# Tuning a minibinder against a Streptomyces DUF6415 protein

The starting design is a helical minibinder of 90 residues, modelled with three helices against its target, a DUF6415 family natural product biosynthesis protein from Streptomyces.

Target sequence: MPLAVVPPLTPARVDAQLIRSTCERVIWQVTEAEATEYASTLDLLHGFIGLLLPTVSGRLRELRGEWAQTAGHVITRVEGALAVPEKEQGAEHLHDVAMLCRALLTLHELPAPAPAGA

Starting design: MKKEIARKAREEYERAYRLVMKRKDLSEEEKKIKAAERAVLFAAEYILENSDNPEATKYAFKALKEAIENPTDTSLAILYFEQALKEIEK

Predicted starting complex, target first:
């Protein structure tokens, strides 16, 4: 059963653990050493953002208060980061994308304060 | 216990800060700015994910939002983070 825990149980939590660990690896465990993997790691983070952004954006229309205000700012920053041209995508850009992706994940995982999801 | 959440949030802050301060490609001033930004983001996110205290959650959202808006001047974000810790420790 070594691999069955991660992909076959895809209600959503599986992706969250991978997303979180990837973001944290970029941000704190491998600061200088991760430069050799920028392009592949950035592609992975873009994929994670592609999964999270539509969901967080959809919930923004249904939620209010501090979550919604915070989500609005994060989404704006994410959209700006996705628009950065490839030639400007260096180490600081990778760090920014990872920080924003983690913020999206946090917003995605928080309980809905207004429209009570569960 | 709820006070353990505050202690672990401080540990997240300190861990993130120390990792950035180990960067050799940044000046001392740049390291301090980035260290504070990353530390407050990680610690605020920890509070959001682990606390069910509504006031602490409010201030943790404000800290996160402020760090996103002002990544090079985190003084207000840190004040919100400290307030969130105070709410947890009440």
């Amino acid at each position: 059963m070594p691999l069955a825990v991660v992909p076959p149980l895809t209600p959503a939590r599986v992706d969250a653990q991978l997303i979180r660990s990837t973001c944290e690896r970029v941000i704190w465990q491998v600061t200088e050493a991760e430069a050799t993997e920028y392009a592949s790691t950035l592609d992975l983070l873009h994929g994670f953002i592609g999964l999270l952004l539509p969901t967080v954006s959809g919930r923004l229309r249904e939620l209010r208060g501090e979550w919604a205000q915070t989500a609005g700012h994060v989404i704006t920053r994410v959209e700006g980061a996705l628009a950065v041209p490839e030639k400007e995508q260096g180490a600081e850009h990778l760090h920014d994308v990872a920080m924003l992706c983690r913020a999206l994940l946090t917003l995605h995982e928080l309980p809905a304060p207004a429209p009570a999801g569960a | 216990m709820k006070k353990e959440i505050a202690r672990k949030a401080r540990e997240e802050y300190e861990r993130a800060y120390r990792l950035v301060m180990k960067r050799k490609d940044l000046s001392e001033e740049e390291k301090k700015i980035k260290a504070a930004e990353r530390a407050v983001l990680f610690a605020a996110e920890y509070i959001l994910e682990n606390s069910d205290n509504p006031e602490a959650t409010k201030y943790a959202f404000k800290a996160l939002k402020e760090a996103i808006e002002n990544p090079t001047d985190t003084s207000l974000a840190i004040l919100y983070f400290e307030q969130a810790l105070k709410e947890i420790e009440k």

The binder's first helix rests R15 and L19 against target W28. Its second helix runs from target H95 and M99 past R102 to T106 and L110, with binder E49 forming a salt bridge to target R20. Its third helix follows the target helix from E66 to R77.

All structures and outcomes here come from computation, with nothing measured by experiment. Each trial modifies the best design so far, and substitutions carry forward only when the variant scores above it.

## Trial 1: R15V and K34A

With R15V and K34A, computed binding goes down, so the starting design stays. Binder R15, in the first helix, lies against target W28, while binder K34, in the second, grazes target E92. Neither shorter replacement keeps a steady contact, and binder E49 also loses its hydrogen bond to target T106. Either substitution could be responsible.

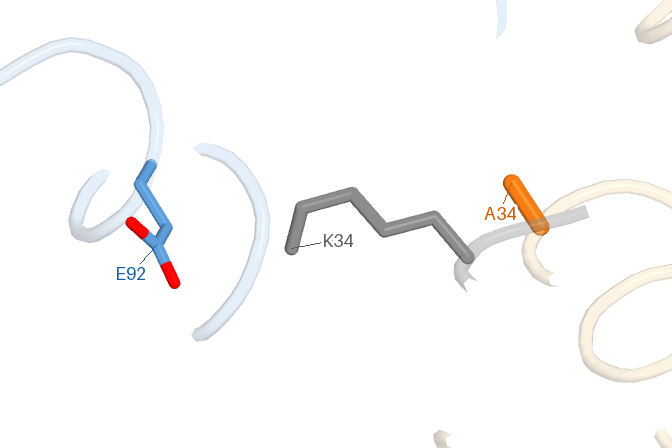
K34A beside target E92, with the old side chain in gray, the new one in orange and the target in blue. Only one of the repeated predictions is pictured each time, with dashes for its possible hydrogen bonds; some don't hold up in repeat predictions, and the text doesn't count them.

## Trial 2: R38Y and E45M

R38Y and E45M, both in the second helix, increase predicted affinity greatly and carry forward. Tyrosine gives up the arginine's hydrogen bond to target H95, keeps contact with M99 and reaches I27. Methionine lies along target R102 and T106 as the glutamate did, while the salt bridge to R102 passes to binder E49.

The pair plausibly covers more nonpolar surface while still giving that target arginine a charged partner.

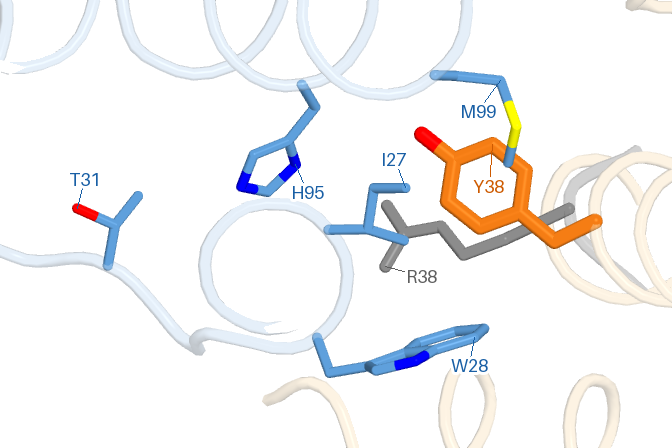
R38Y among target I27, W28, H95 and M99.

## Trial 3: I68Y

I68Y scores below the best design so far and is dropped. In the third helix, the isoleucine sits against target V74 and R77. Tyrosine keeps those contacts, extends to target L100 and A103, and hydrogen bonds to the backbone of M99. These gains do not explain the result, though the bulky ring may be awkward to accommodate.

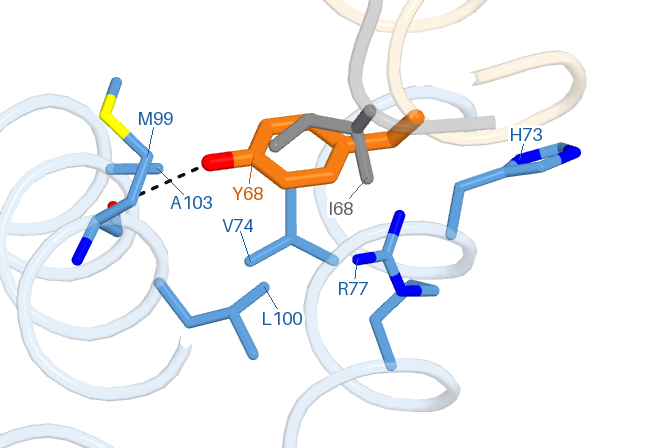
I68Y with target V74, R77, M99, L100 and A103.

## Trial 4: M45E and E49K

Together, M45E and E49K are predicted to be harmful, and neither is kept. Glutamate at binder position 45 recovers its salt bridge to target R102. At position 49, however, the bridges to target R20 and R102 and the hydrogen bond to T106 disappear. The lysine pairs with target E109 but brings positive charge close to R20, probably a poor exchange.

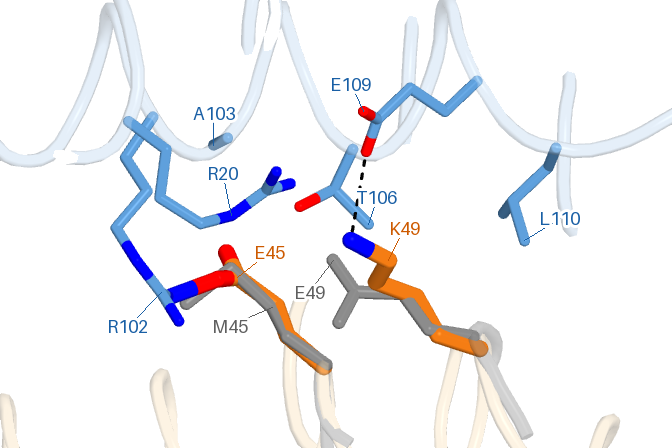
M45E and E49K near target R20, R102, T106 and E109.

## Trial 5: A16M and E69K

With A16M and E69K, computed binding goes up, and both join the best design so far. In the first helix, binder position 16 shifts its contact from target W28 to I27. In the third, lysine stays against target H73 without the glutamate's hydrogen bond.

Elsewhere, binder Y38 gains contact with target H95 and a hydrogen bond to the D96 backbone, and binder K65 forms a salt bridge with target E66. The benefit may come from this wider settling of the interface.

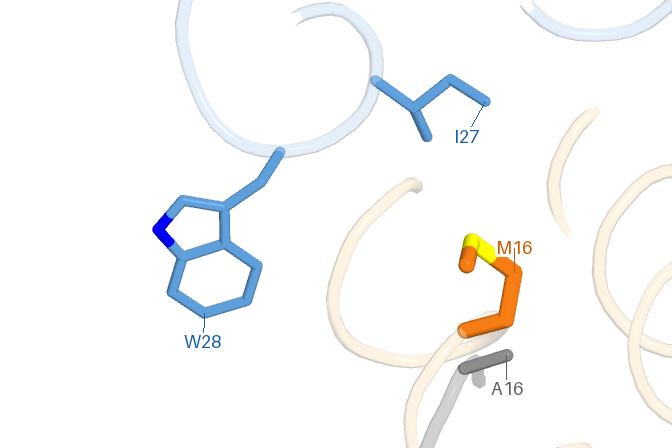
A16M beside target I27 and W28.

## Trial 6: R23E and D25E

The loop substitutions R23E and D25E decrease predicted affinity sharply and are discarded. Binder R23 lies against target H95 and hydrogen bonds to it, whereas glutamate hardly reaches it. Binder position 25 loses its faint contact with target A91 and E92. Making the loop more negative near target E32 and E92 may cause repulsion.

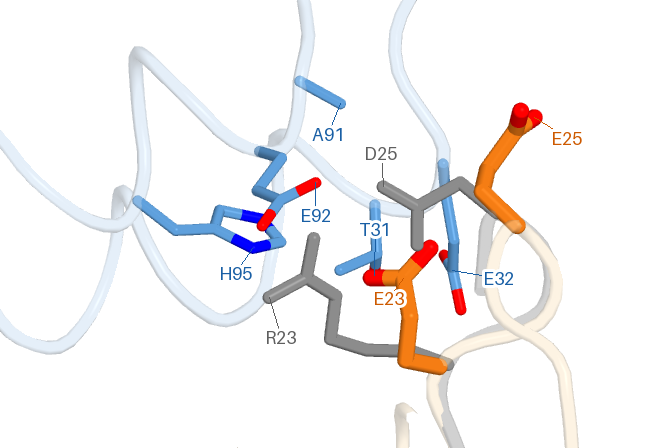
R23E and D25E with target E32, A91, E92 and H95.

## Trial 7: R23A and A67G

R23A and A67G are predicted to be harmless but bring no gain, so they are not kept. Alanine loses the hydrogen bond to target H95, and glycine loses a glancing contact with target R77. Binder D25 now hydrogen bonds to target H95, perhaps compensating. The arginine itself appears dispensable, which fits a charge explanation for trial 6.

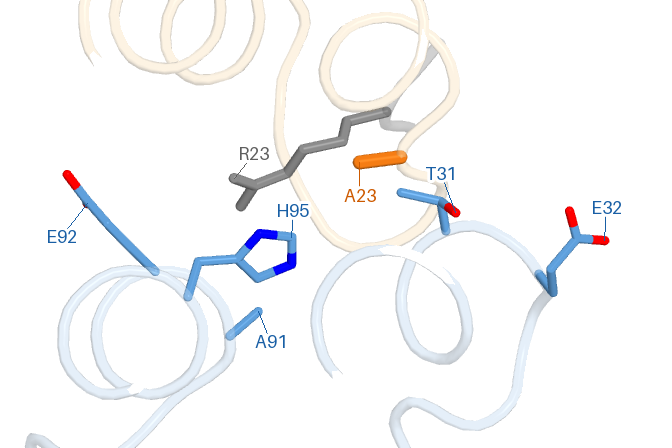
R23A with target E32, A91, E92 and H95.

## Trial 8: L19N

L19N scores above the best design so far and is carried forward. The leucine in the first helix touches target I27 and W28. Asparagine stays against W28 and adds a hydrogen bond to its backbone. Nearby, binder K22 meets target V30, and binder K24 forms a backbone-to-backbone hydrogen bond with the same residue.

Here a target helix gives way to a loop, where backbone groups are often free to take partners. A small, neutral amide seems well suited to that edge.

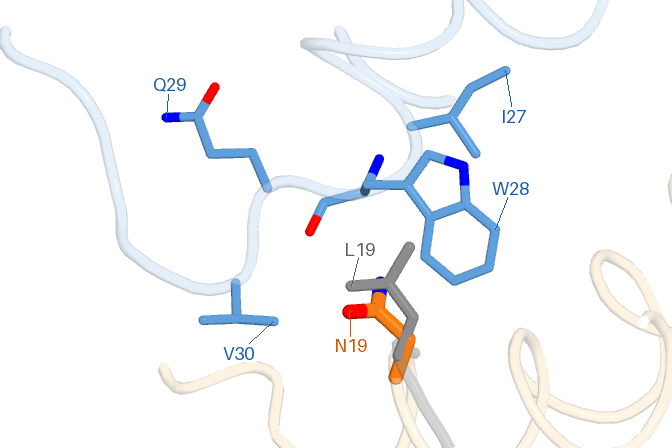
L19N alongside target I27, W28, Q29 and V30.

## Trial 9: L48D and K65M

With L48D and K65M, computed binding goes down steeply, and the pair is rejected. The variant cannot be placed reliably on the target, so only the old contacts offer clues. Binder L48 rests on target T106 and L110, where burying a charged aspartate would probably be costly. Binder K65 makes a salt bridge to target E66 and a hydrogen bond to Q69, roles that methionine is ill equipped to fill.

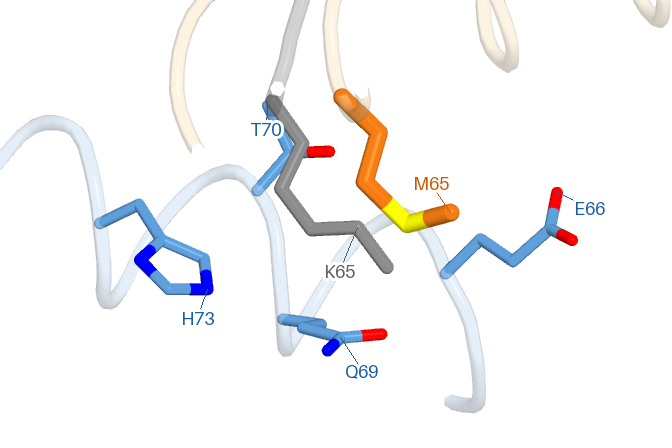
K65M with target E66, Q69, T70 and H73.

## Trial 10: I68V

I68V leaves predicted affinity about the same, so isoleucine stays. Valine preserves the contacts with target H73, V74 and R77. Across the interface, binder N19 switches its hydrogen bond from the backbone of target W28 to that of I27, and binder K24 loses its bond to target V30. Alongside trial 3, this suggests that a compact, branched side chain is enough at position 68.

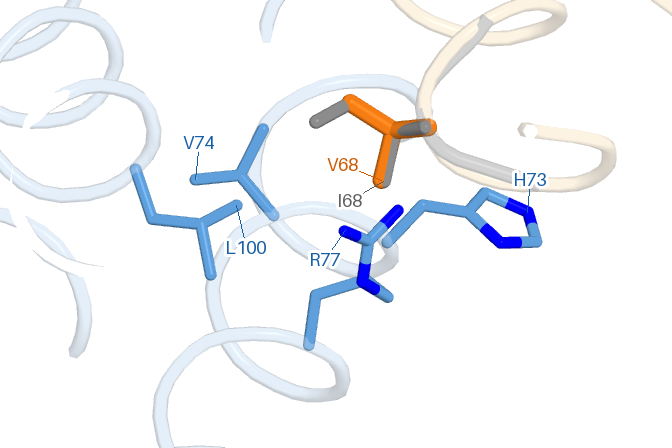
I68V among target H73, V74, R77 and L100.

## Trial 11: R15F and K58H

The variant with R15F and K58H scores far below the best design so far and is set aside. Phenylalanine keeps the contact with target W28, and histidine turns a marginal contact with target E66 into a hydrogen bond, so the local changes do not explain the drop. Losses elsewhere may matter more: binder N19 and K24 lose their hydrogen bonds to the target backbone, and binder L48 leaves target L110.

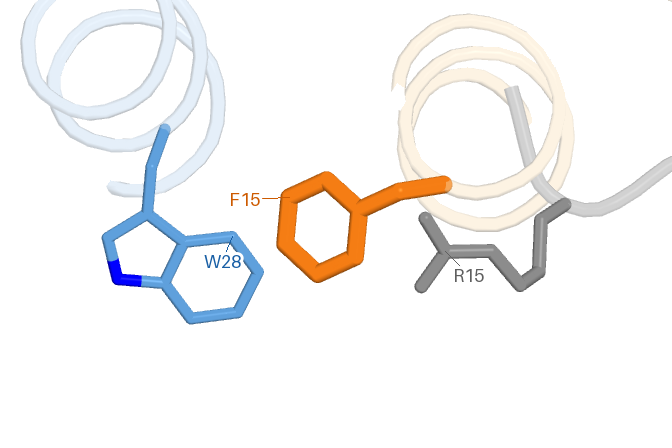
R15F beside target W28.

## Trial 12: F61L and P71S

F61L and P71S leave computed binding essentially unchanged and are not adopted. In the third helix, leucine reaches the same target residues as phenylalanine: E66, W67, T70 and L110. Binder position 71, in a loop, only brushes target R77 either way. An aromatic ring seems unnecessary at position 61 when another sizeable hydrophobic group takes its place.

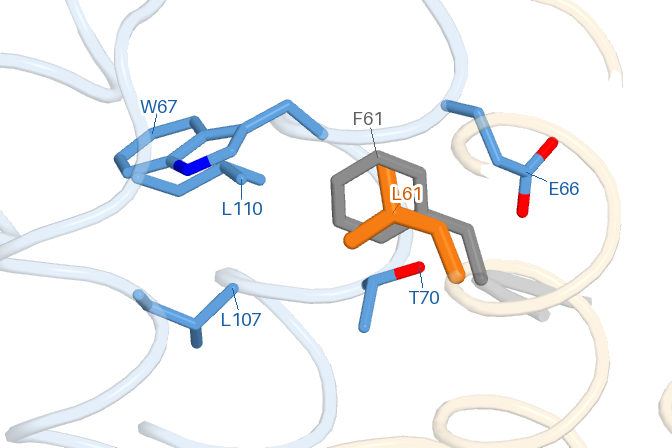
F61L among target E66, W67, T70 and L110.

## Trial 13: N19D and K69Y

N19D with K69Y is predicted to be very harmful, and both are dropped. Tyrosine lies against target H73 as lysine did. Aspartate still touches target W28 but loses the hydrogen bond to its backbone, and binder K22 and K24 lose their links to target V30.

Unlike asparagine, a charged aspartate side chain cannot donate a hydrogen bond. That is a plausible cause, although the tyrosine may contribute.

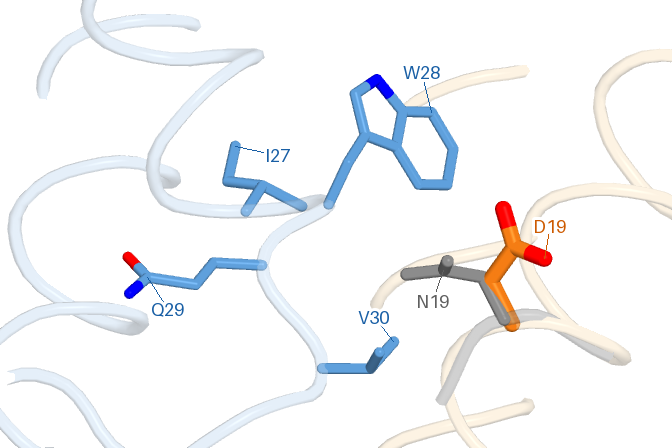
N19D alongside target I27, W28, Q29 and V30.

## Trial 14: N19E and L48K

After N19E and L48K, predicted affinity decreases greatly, so neither carries forward. No dependable arrangement of the complex emerges. Glutamate presumably cannot reproduce the asparagine's hydrogen bond to the backbone of target W28, and lysine puts a charge where leucine met target T106 and L110. Both charges tried at binder position 48 accompany large drops, though neither is tested alone.

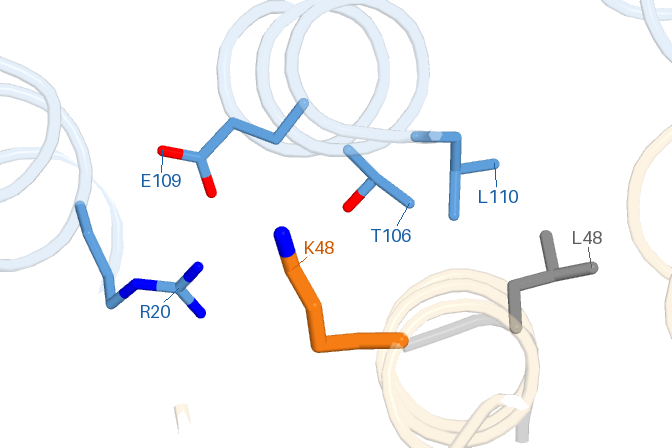
L48K laid onto the earlier design's pose, with target R20, T106, E109 and L110.

## Trial 15: R23Q and E49W

R23Q and E49W send computed binding far down and are discarded. Glutamine leaves target H95 and only skims Q29. Tryptophan leans on target E109, giving up the glutamate's salt bridges to R20 and R102 and its hydrogen bond to T106. Binder N19, K24 and Y38 also lose hydrogen bonds to the target backbone. Since position 23 tolerates alanine in trial 7, E49W is the likelier cause.

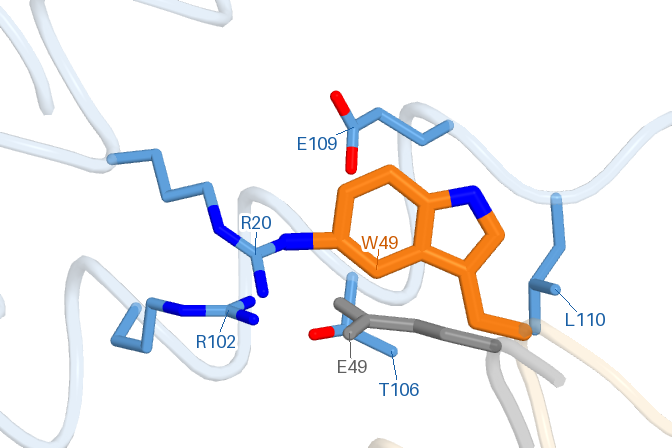
E49W near target R20, R102, T106 and E109.

## Trial 16: E49F

E49F alone scores far below the best design so far, and glutamate stays. Like tryptophan, phenylalanine settles against target E109 and forfeits the polar links to R20, R102 and T106. Binder N19 again loses its hydrogen bond to target W28. This trial isolates position 49 and suggests that nonpolar bulk cannot replace a negative charge between the target's arginines.

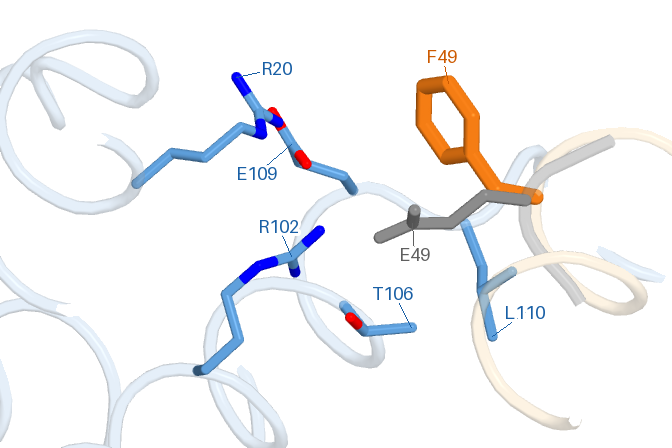
E49F near target R20, R102, T106 and E109.

## Trial 17: R15E and E37D

R15E and E37D make little difference to predicted affinity and are not kept. Glutamate still lies against target W28 despite the reversed charge. The shorter aspartate withdraws from the like-charged target D96 and has no steady contact. Position 15 may not need a positive charge, though opposing effects could be cancelling.

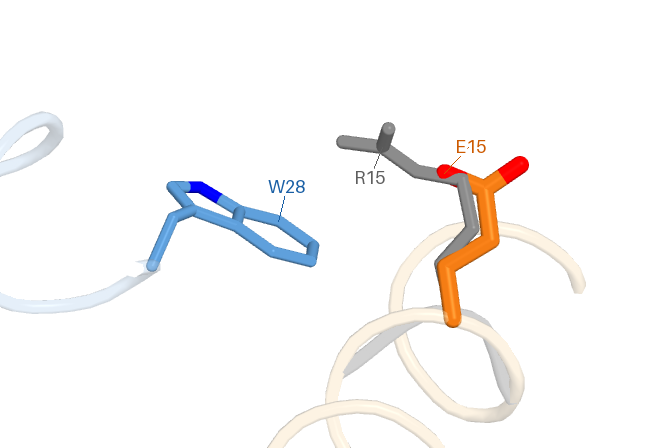
R15E beside target W28.

## What this target wants from a binder

The best design overall comes from trial 8 and carries A16M, L19N, R38Y, E45M and E69K. It scores far above the starting design, and its interface is predicted with confidence.

Final design: MKKEIARKAREEYERMYRNVMKRKDLSEEEKKIKAAEYAVLFAAMYILENSDNPEATKYAFKALKEAIKNPTDTSLAILYFEQALKEIEK

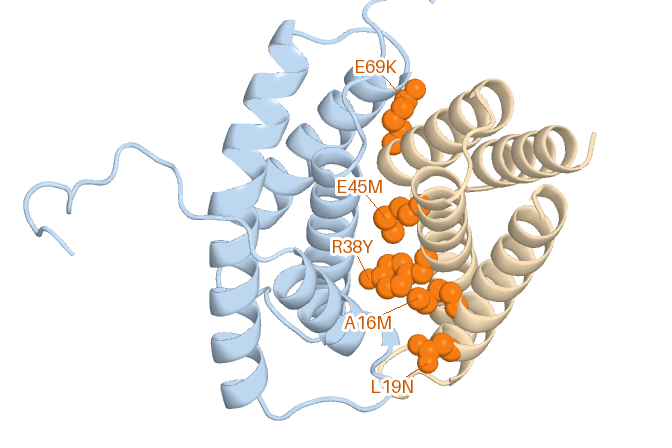
The whole final complex, with the target in pale blue, the binder in pale orange and the side chains that differ from the start as orange spheres.

The predictions most clearly favor specific polar side chains at binder positions 19 and 49: asparagine to hydrogen bond with the target backbone around W28, and glutamate to bridge target R20 and R102.

They also favor largely nonpolar coverage, with binder M16 on target I27 and W28, binder Y38 on target H95 and M99, and binder M45 along target R102, A103 and T106. The tyrosine also hydrogen bonds to target D96. These residues, like binder K69, arrive in pairs, so their individual worth is uncertain.

Binder L48 appears best left hydrophobic, and binder K65 able to pair with target E66. Position 61 accepts phenylalanine or leucine, and position 68 isoleucine or valine.

The predictions disfavor tyrosine at binder position 68 and aromatic side chains at 49. With less certainty, because the evidence comes from paired substitutions, they also argue against lysine at 49, acids at 19, either charge at 48, and extra negative charge in the loop around 23.